The target is fructose PTS transporter subunit IIA from Bacillota.

Target sequence: MIRKELVFVDEEVDSQSEAIEKLVHQAVQLQVIEDEESFLKAIYRREEEFSTAVGFGVAIPHGMSDTVREAFVGFMKPKHTILWGNEQKEVDLLFMIGVPESRKNVIHLKLISQISKNLMKQEFREKLLACKNNDEAFQYLEKINEDIAKELN

Starting antibody Fv, numbered sequentially along each chain: VH: QVQLVQSGAEVKKPGASVKVSCKASGYDFTSSKMHWVRQAPGQGLEWMGYIDLLIGIASYHQNFKDRVTMTRDTSISTAYMELSRLRSDDTAVYYCARPDYEDERVTAMAIWGQGTTVTVSS VL: DIVMSQSPSSLSASVGDRVTITCKSSQSLLSPKQGKNLLAWYQQKPGKSPKLLIYWASDRASGVPDRFSGSGSGTDFTLTISSLQPEDFATYYCQQRFRGVTFGQGTKLEIK

In silico complex, binder last:
Amino acid sequence: MIRKELVFVDEEVDSQSEAIEKLVHQAVQLQVIEDEESFLKAIYRREEEFSTAVGFGVAIPHGMSDTVREAFVGFMKPKHTILWGNEQKEVDLLFMIGVPESRKNVIHLKLISQISKNLMKQEFREKLLACKNNDEAFQYLEKINEDIAKELN
Amino acid sequence: QVQLVQSGAEVKKPGASVKVSCKASGYDFTSSKMHWVRQAPGQGLEWMGYIDLLIGIASYHQNFKDRVTMTRDTSISTAYMELSRLRSDDTAVYYCARPDYEDERVTAMAIWGQGTTVTVSS
Amino acid sequence: DIVMSQSPSSLSASVGDRVTITCKSSQSLLSPKQGKNLLAWYQQKPGKSPKLLIYWASDRASGVPDRFSGSGSGTDFTLTISSLQPEDFATYYCQQRFRGVTFGQGTKLEIK
């Protein structure tokens, strides 16, 4: 679910759209998304319902679309805080979640729920904010993902 | 298409809690947010908050923040609203509602449950 | 909260009349990113759930008769029923979703 190539630490992005588009573009390059425009529409539809800034400097842009071949999680710690949604909330951590519309894999939905709950924990966020590079953040996220997967079995 | 079927009427005493369920039938339970709205007798509509059905994170209106919990169980396509420390002025019809599934442009509350009457009396 | 004020609180009208209900928000509901006003109108009949009529201030939801129209932008919005029918007896609510959700207090429409 978490790919090393979808983890960005200290990324130079200046806006919500730039951050979203960078993660989506990378997901297309990895072939986890077939059509960039279709997934962007799904993300922005969810954002239009209500902003995906969930508090504590965290945003979780997410979407469900047929163009997603397998569920994925992308991570970005922007180099500078960015403003998110109509309320213009400051965000310093973002997780992108993409899910296929088929929804045949219930385990993926449970994993997504547990990752989201961990983002609400201060210790989890502090460890991610302290990461110095992509590899450090990926190793931490991969360990957490593995621990959650074991608990769901 | 998505239909929202809520649990039956409840009669509670002051100080108790109530948990209302909202079961979605249809393809796409986690594709949007689920809102909860209540209406006291003879009164208008009052928004209580929402839960994002995919990520399971809720956002509550300030008037309810200390007393409401919104959850969901994706395995049975059901959202829940629990209101604690009930008072007589919590007597109302409680609705779940969500955006339209088929028309992506319609992000307003297009699909409503039938409502659940909660009566709080001594 | 963004305050939503409806006018009038109630009115009576005859079948065939043109009816106008207004809604005023305490701040602009125009989304710069979408170029749309995040305002909706709902109809509620006694004992029934609300029914969405209008979204984005002016767009009719599927299945809503052409006699219902919405207009306005920013802070001032109007719902118009061009030729009132007997089944239009209901209470009407406006709603913003620009920041949280707020409903207007409602307008009760009685048909003579």
């Amino acid at each position: 679910m978490i790919r090393k190539e979808l983890v960005f630490v200290d990324e130079e992005v200046d806006s919500q759209s730039e951050a979203i588009e960078k993660l989506v573009h990378q997901a297309v390059q990895l072939q986890v998304i077939e059509d960039e425009e279709s997934f962007l529409k799904a993300i922005y539809r969810r954002e239009e319902e209500f902003s995906t800034a969930v508090g504590f400097g965290v945003a979780i842009p997410h979407g469900m679309s047929d163009t997603v071949r397998e569920a994925f999680v992308g991570f970005m710690k922007p180099k500078h805080t960015i403003l998110w949604g109509n309320e213009q909330k400051e965000v310093d951590l973002l997780f992108m979640i993409g899910v296929p519309e088929s929804r045949k894999n219930v385990i993926h939905l449970k994993l997504i729920s547990q990752i989201s709950k961990n983002l609400m924990k201060q210790e989890f966020r502090e460890k991610l904010l302290a990461c110095k590079n992509n590899d450090e953040a990926f190793q931490y996220l991969e360990k957490i993902n593995e621990d959650i997967a074991k608990e769901l079995n | 298409q998505v239909q929202l079927v809520q649990s039956g009427a409840e009669v509670k005493k002051p100080g108790a809690s109530v948990k209302v369920s909202c079961k979605a039938s249809g393809y796409d339970f986690t594709s949007s947010k689920m809102h909860w709205v209540r209406q006291a007798p003879g009164q208008g509509l009052e928004w209580m908050g929402y839960i994002d059905l995919l990520i399971g994170i809720a956002s509550y209106h300030q008037n309810f923040k200390d007393r409401v919990t919104m959850t969901r169980d994706t395995s049975i396509s059901t959202a829940y609203m629990e209101l604690s420390r009930l008072r007589s002025d919590d007597t109302a019809v409680y609705y779940c509602a969500r955006p339209d599934y088929e028309d992506e442009r319609v992000t307003a509350m297009a699909i409503w449950g039938q409502g659940t009457t909660v009566t709080v009396s001594s | 909260d963004i305050v939503m004020s409806q006018s009038p609180s109630s009115l009576s009208a005859s079948v065939g009349d043109r009816v106008t209900i207004t809604c005023k928000s305490s701040q602009s509901l125009l989304s710069p990113k979408q170029g749309k006003n995040l305002l909706a109108w709902y109809q509620q009949k006694p004992g029934k759930s609300p029914k969405l009529l209008i979204y984005w201030a002016s767009d009719r939801a599927s299945g809503v008769p052409d006699r219902f129209s919405g207009s306005g932008s920013g802070t001032d919005f109007t719902l118009t029923i061009s030729s009132l029918q007997p089944e239009d007896f209901a209470t009407y609510y406006c709603q913003q979703r620009f920041r949280g959700v707020t409903f207007g207090q409602g307008t009760k429409l009685e048909i003579k």

All structures and binding changes here come from computational predictions, not from measurements.

The first mutant is VL F98S, which replaces a CDR-L3 phenylalanine resting against the target's N86. The substitution is predicted to leave binding unchanged. Serine only grazes N86, which suggests that the ring's packing is worth little here. The starting design remains the current lead.

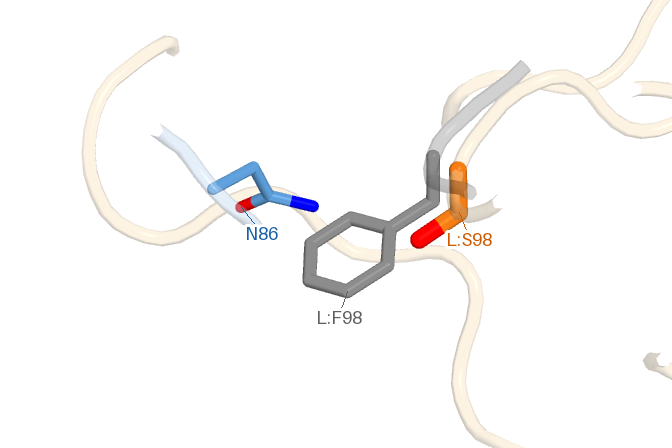
VL F98S beside target N86, with the old side chain in gray, the new one in orange and the target in blue. These views use one predicted model apiece and draw its polar contacts as dashes; some don't hold up in repeat predictions, and the text doesn't count them.

Next door, VL R99S removes an arginine that lies against target E87. Its predicted effect on binding is favorable, and this mutant becomes the current lead. Serine keeps the contact and adds a hydrogen bond to E87, while VL S31 gains one to target N86. Despite its opposite charge, the arginine forms no salt bridge with E87, so a well-placed hydrogen bond probably serves better.

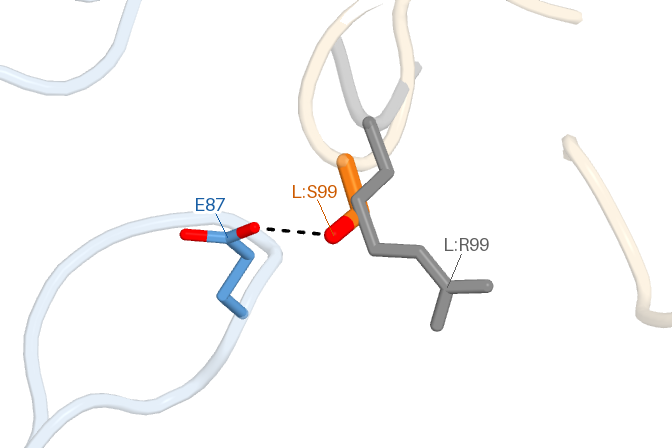
VL R99S beside target E87.

VH T30Q lengthens a CDR-H1 residue that makes a backbone hydrogen bond to target R46. What it does in the model, basically, is leave binding as it was. Glutamine merely brushes target M64 and L109, and the backbone bonds to R46 from VH positions 30 and 31 disappear. The contacts don't explain why that costs so little. The current lead keeps threonine.

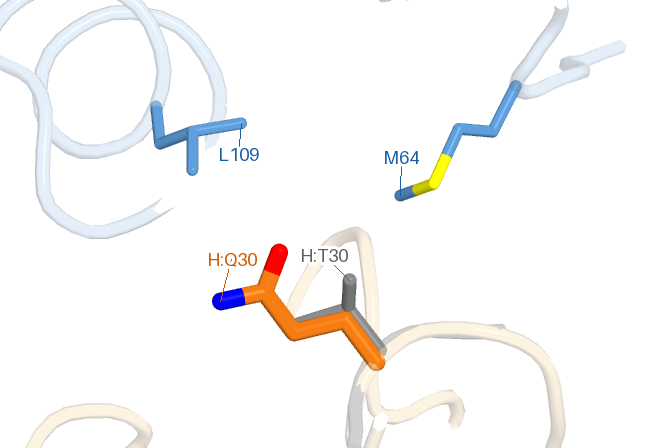
VH T30Q with target M64 and L109.

VH I55T+G56D changes two neighbors in CDR-H2. The isoleucine sits against target I60 and H62, while the glycine has no steady partner. Together the substitutions strengthen predicted binding, and both enter the current lead. VH T55 keeps H62 but loses I60. VH D56 nestles against target S113 and K117, hydrogen bonding to the first and forming a salt bridge with the second. Those polar contacts are a plausible source of the gain, though this mutant alone cannot separate the two changes.

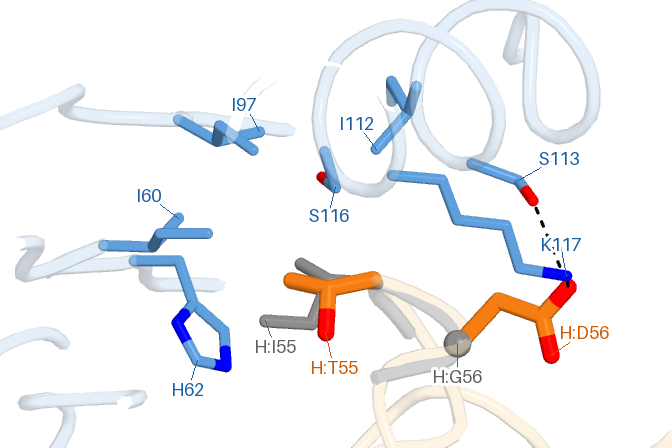
VH I55T+G56D among target residues including I60, H62, S113 and K117.

In CDR-H3, VH Y101R replaces a tyrosine that scarcely reaches target E101. The computed effect on binding is neutral, so the tyrosine stays. Arginine does form a salt bridge with that glutamate, but the cost of stripping water from the charges and ordering a flexible side chain may cancel the benefit.

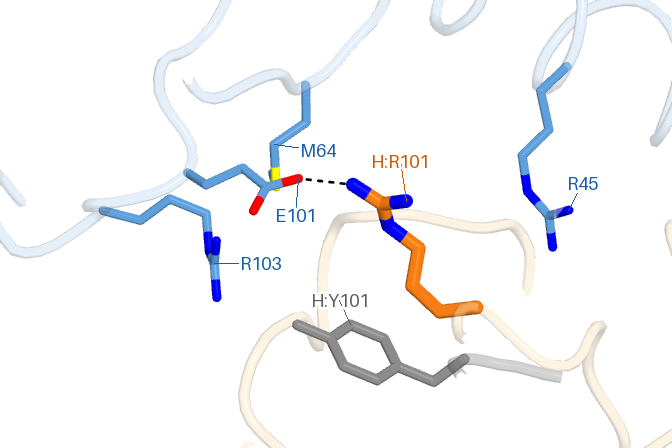
VH Y101R with target R45, M64, E101 and R103.

VL L38H swaps a CDR-L1 leucine in glancing contact with target N86. Predicted binding basically stays where it was, and the substitution is set aside. Histidine only skims target E48 and N86, so this position is probably too peripheral for the swap to matter.

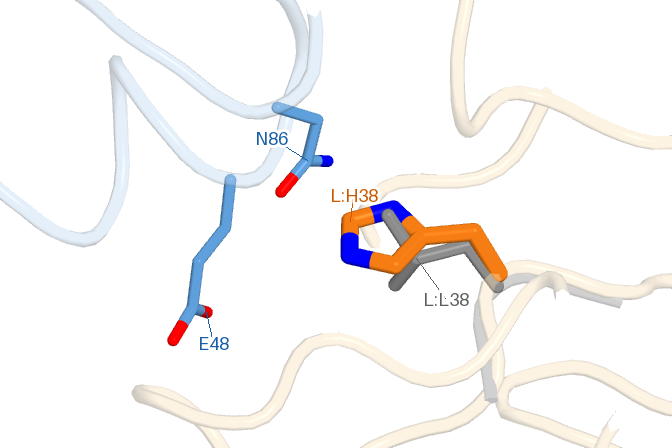
VL L38H near target E48 and N86.

VH T55I restores isoleucine where the current lead's threonine touches target H62. This strengthens binding in the model and is carried forward. Isoleucine covers both I60 and H62 of the target and makes a backbone hydrogen bond to S116, so the larger, nonpolar side chain seems to fit this patch better. The new lead also differs from the VL R99S mutant only by VH G56D, which isolates the aspartate as the helpful half of the earlier pair.

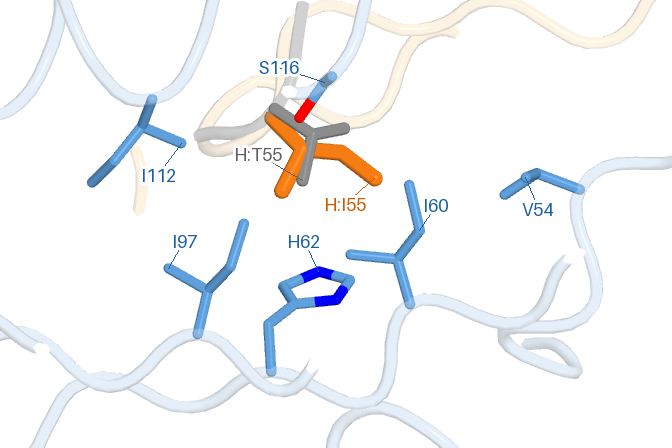
VH T55I among target residues including I60, H62, I112 and S116.

VL Q34Y puts an aromatic ring where a CDR-L1 glutamine leans on target E48. The predicted effect on binding is negligible, and the current lead is unchanged. Tyrosine keeps that packing and adds a hydrogen bond to the E48 backbone, perhaps only replacing one that water would otherwise supply.

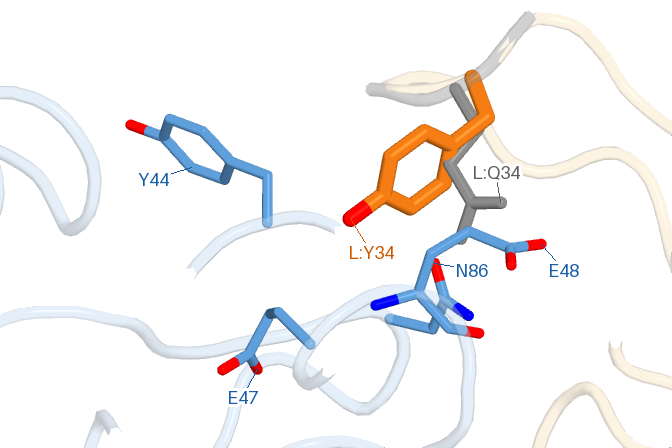
VL Q34Y with target Y44, E47, E48 and N86.

VL R97Q removes a CDR-L3 arginine that hydrogen bonds to the target's backbone at E48 and E49 and rests against F50. In essence, it leaves computed binding as it was, so the arginine is retained. Glutamine loses the bond to E48 but preserves the other contacts, suggesting that the job does not require a positive charge.

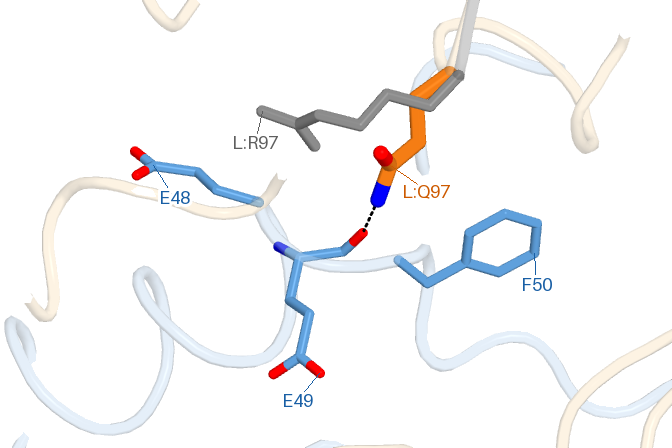
VL R97Q with target E48, E49 and F50.

VH D56W puts tryptophan in place of the aspartate bonded to target S113 and K117. It greatly weakens predicted binding, and the current lead keeps aspartate. Tryptophan still touches S113, but the hydrogen bond and salt bridge are gone, and VH T30 and K33 lose hydrogen bonds to target R46. The likely problem is the loss of well-matched polar partners, possibly compounded by the bulky ring shifting the heavy chain.

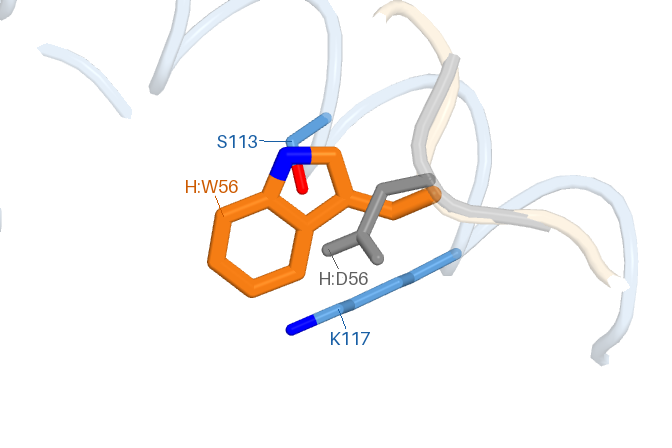
VH D56W beside target S113 and K117.

VL S99H revisits the serine that touches and hydrogen bonds to target E87. The modelled effect on binding is neutral, so serine stays. Histidine makes the same contacts, which fits the idea that this position rewards a hydrogen bond to E87 more than small size itself.

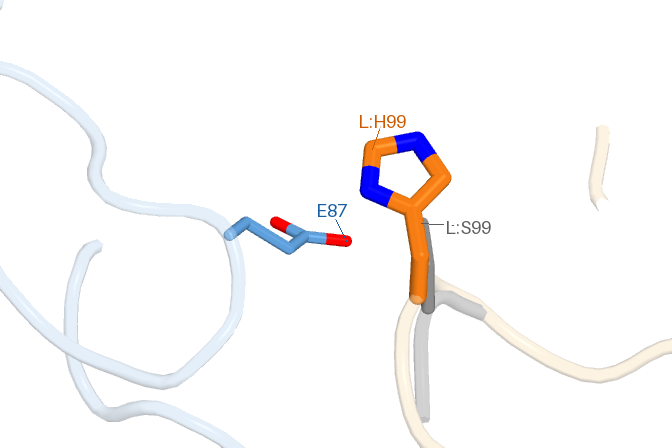
VL S99H beside target E87.

VL K33T shortens a CDR-L1 lysine that only just reaches target Q16. What it does, basically, is boost predicted binding, and it joins the current lead. Threonine settles against target G85. Elsewhere, VH D28 gains a salt bridge with target K104 and VH L54 meets target M64, although some hydrogen bonds are lost. A compact side chain may let the whole Fv seat more comfortably.

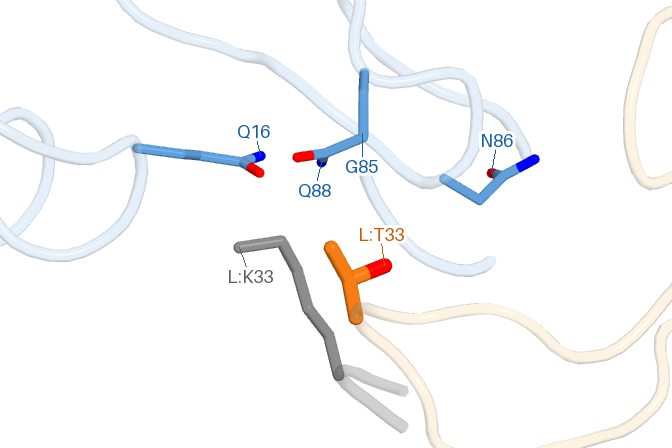
VL K33T with target Q16, G85, N86 and Q88.

VH D28T neutralizes a CDR-H1 aspartate that touches target M64 and pairs with K104, but also sits near the target's negatively charged E101. The substitution leaves predicted binding unchanged and is not kept. Threonine retains only the M64 contact, so losing an attraction and a repulsion together probably evens out.

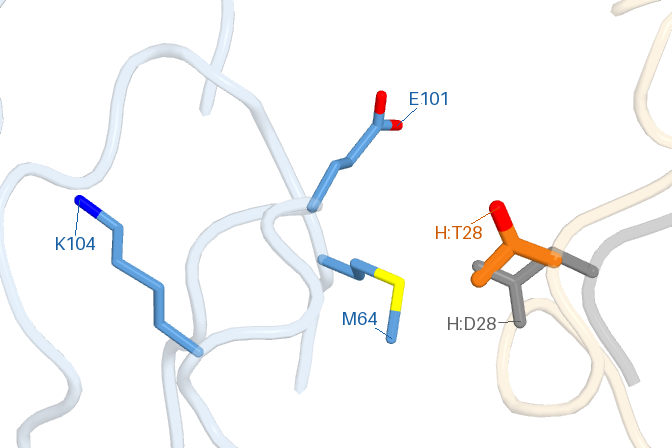
VH D28T with target M64, E101 and K104.

VH K33G removes a CDR-H1 side chain altogether. The lysine lies across target E49 and F50, hydrogen bonding to the F50 backbone and, through its own backbone, to E49. The predicted effect on binding is favorable, making this the current lead. Glycine keeps just the backbone bond to E49, but VH Y50 now hydrogen bonds to target R46 and E49, and VH W47 meets target F50. Removing lysine probably makes room for these neighbors, and may also ease repulsion near target R46.

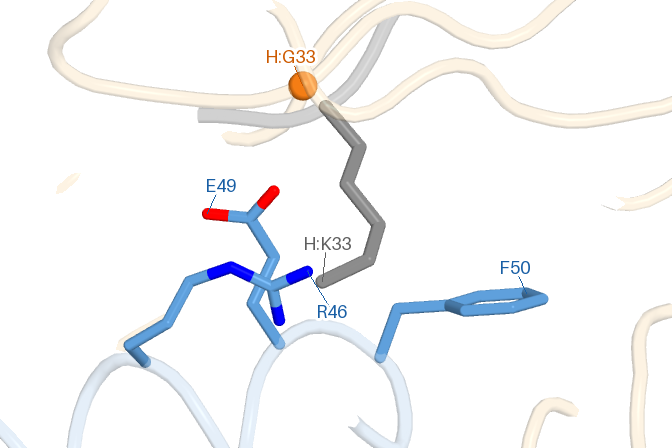
VH K33G with target R46, E49 and F50.

That mutant is the best of the series. It carries VH K33G+G56D and VL K33T+R99S, has a confidently modelled interface, and is predicted to bind far better than the starting design.

Final sequence: VH: QVQLVQSGAEVKKPGASVKVSCKASGYDFTSSGMHWVRQAPGQGLEWMGYIDLLIDIASYHQNFKDRVTMTRDTSISTAYMELSRLRSDDTAVYYCARPDYEDERVTAMAIWGQGTTVTVSS VL: DIVMSQSPSSLSASVGDRVTITCKSSQSLLSPTQGKNLLAWYQQKPGKSPKLLIYWASDRASGVPDRFSGSGSGTDFTLTISSLQPEDFATYYCQQRFSGVTFGQGTKLEIK

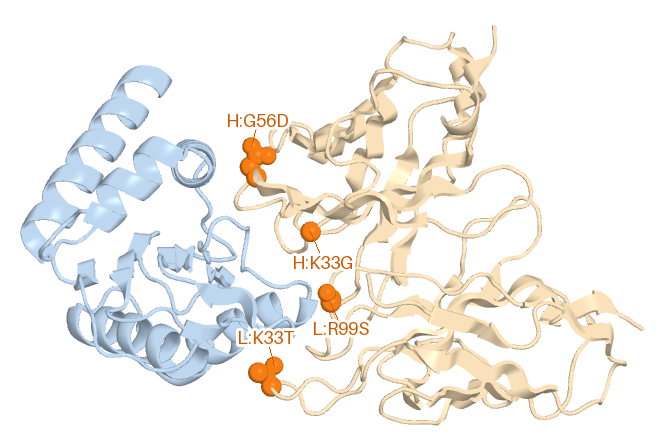
The final complex, with the target in pale blue, the binder in pale orange and side chains that differ from the start as orange spheres.

Against this target, the predictions favor an interface built around CDR-H2. Nonpolar side chains at VH L54, I55 and I57 cover a target patch that includes V54, I60, H62, M64, V99 and M120. Beside them, acids meet the target's basic residues, with VH D52 pairing with R46 and VH D56 engaging K117 along with S113. Glycine is preferred to lysine at VH 33, apparently letting the aromatic VH W47 and Y50 close in around target R46, E49 and F50.

On the light chain, the model favors threonine over lysine at VL 33 and a hydrogen bond partner for target E87 at VL 99, where serine and histidine do about equally well. It disfavors trading VH I55 for the smaller, polar threonine and, above all, replacing VH D56 with a bulky aromatic. An extra salt bridge or hydrogen bond, as at VH 101 or VL 34, is not by itself enough to improve predicted binding.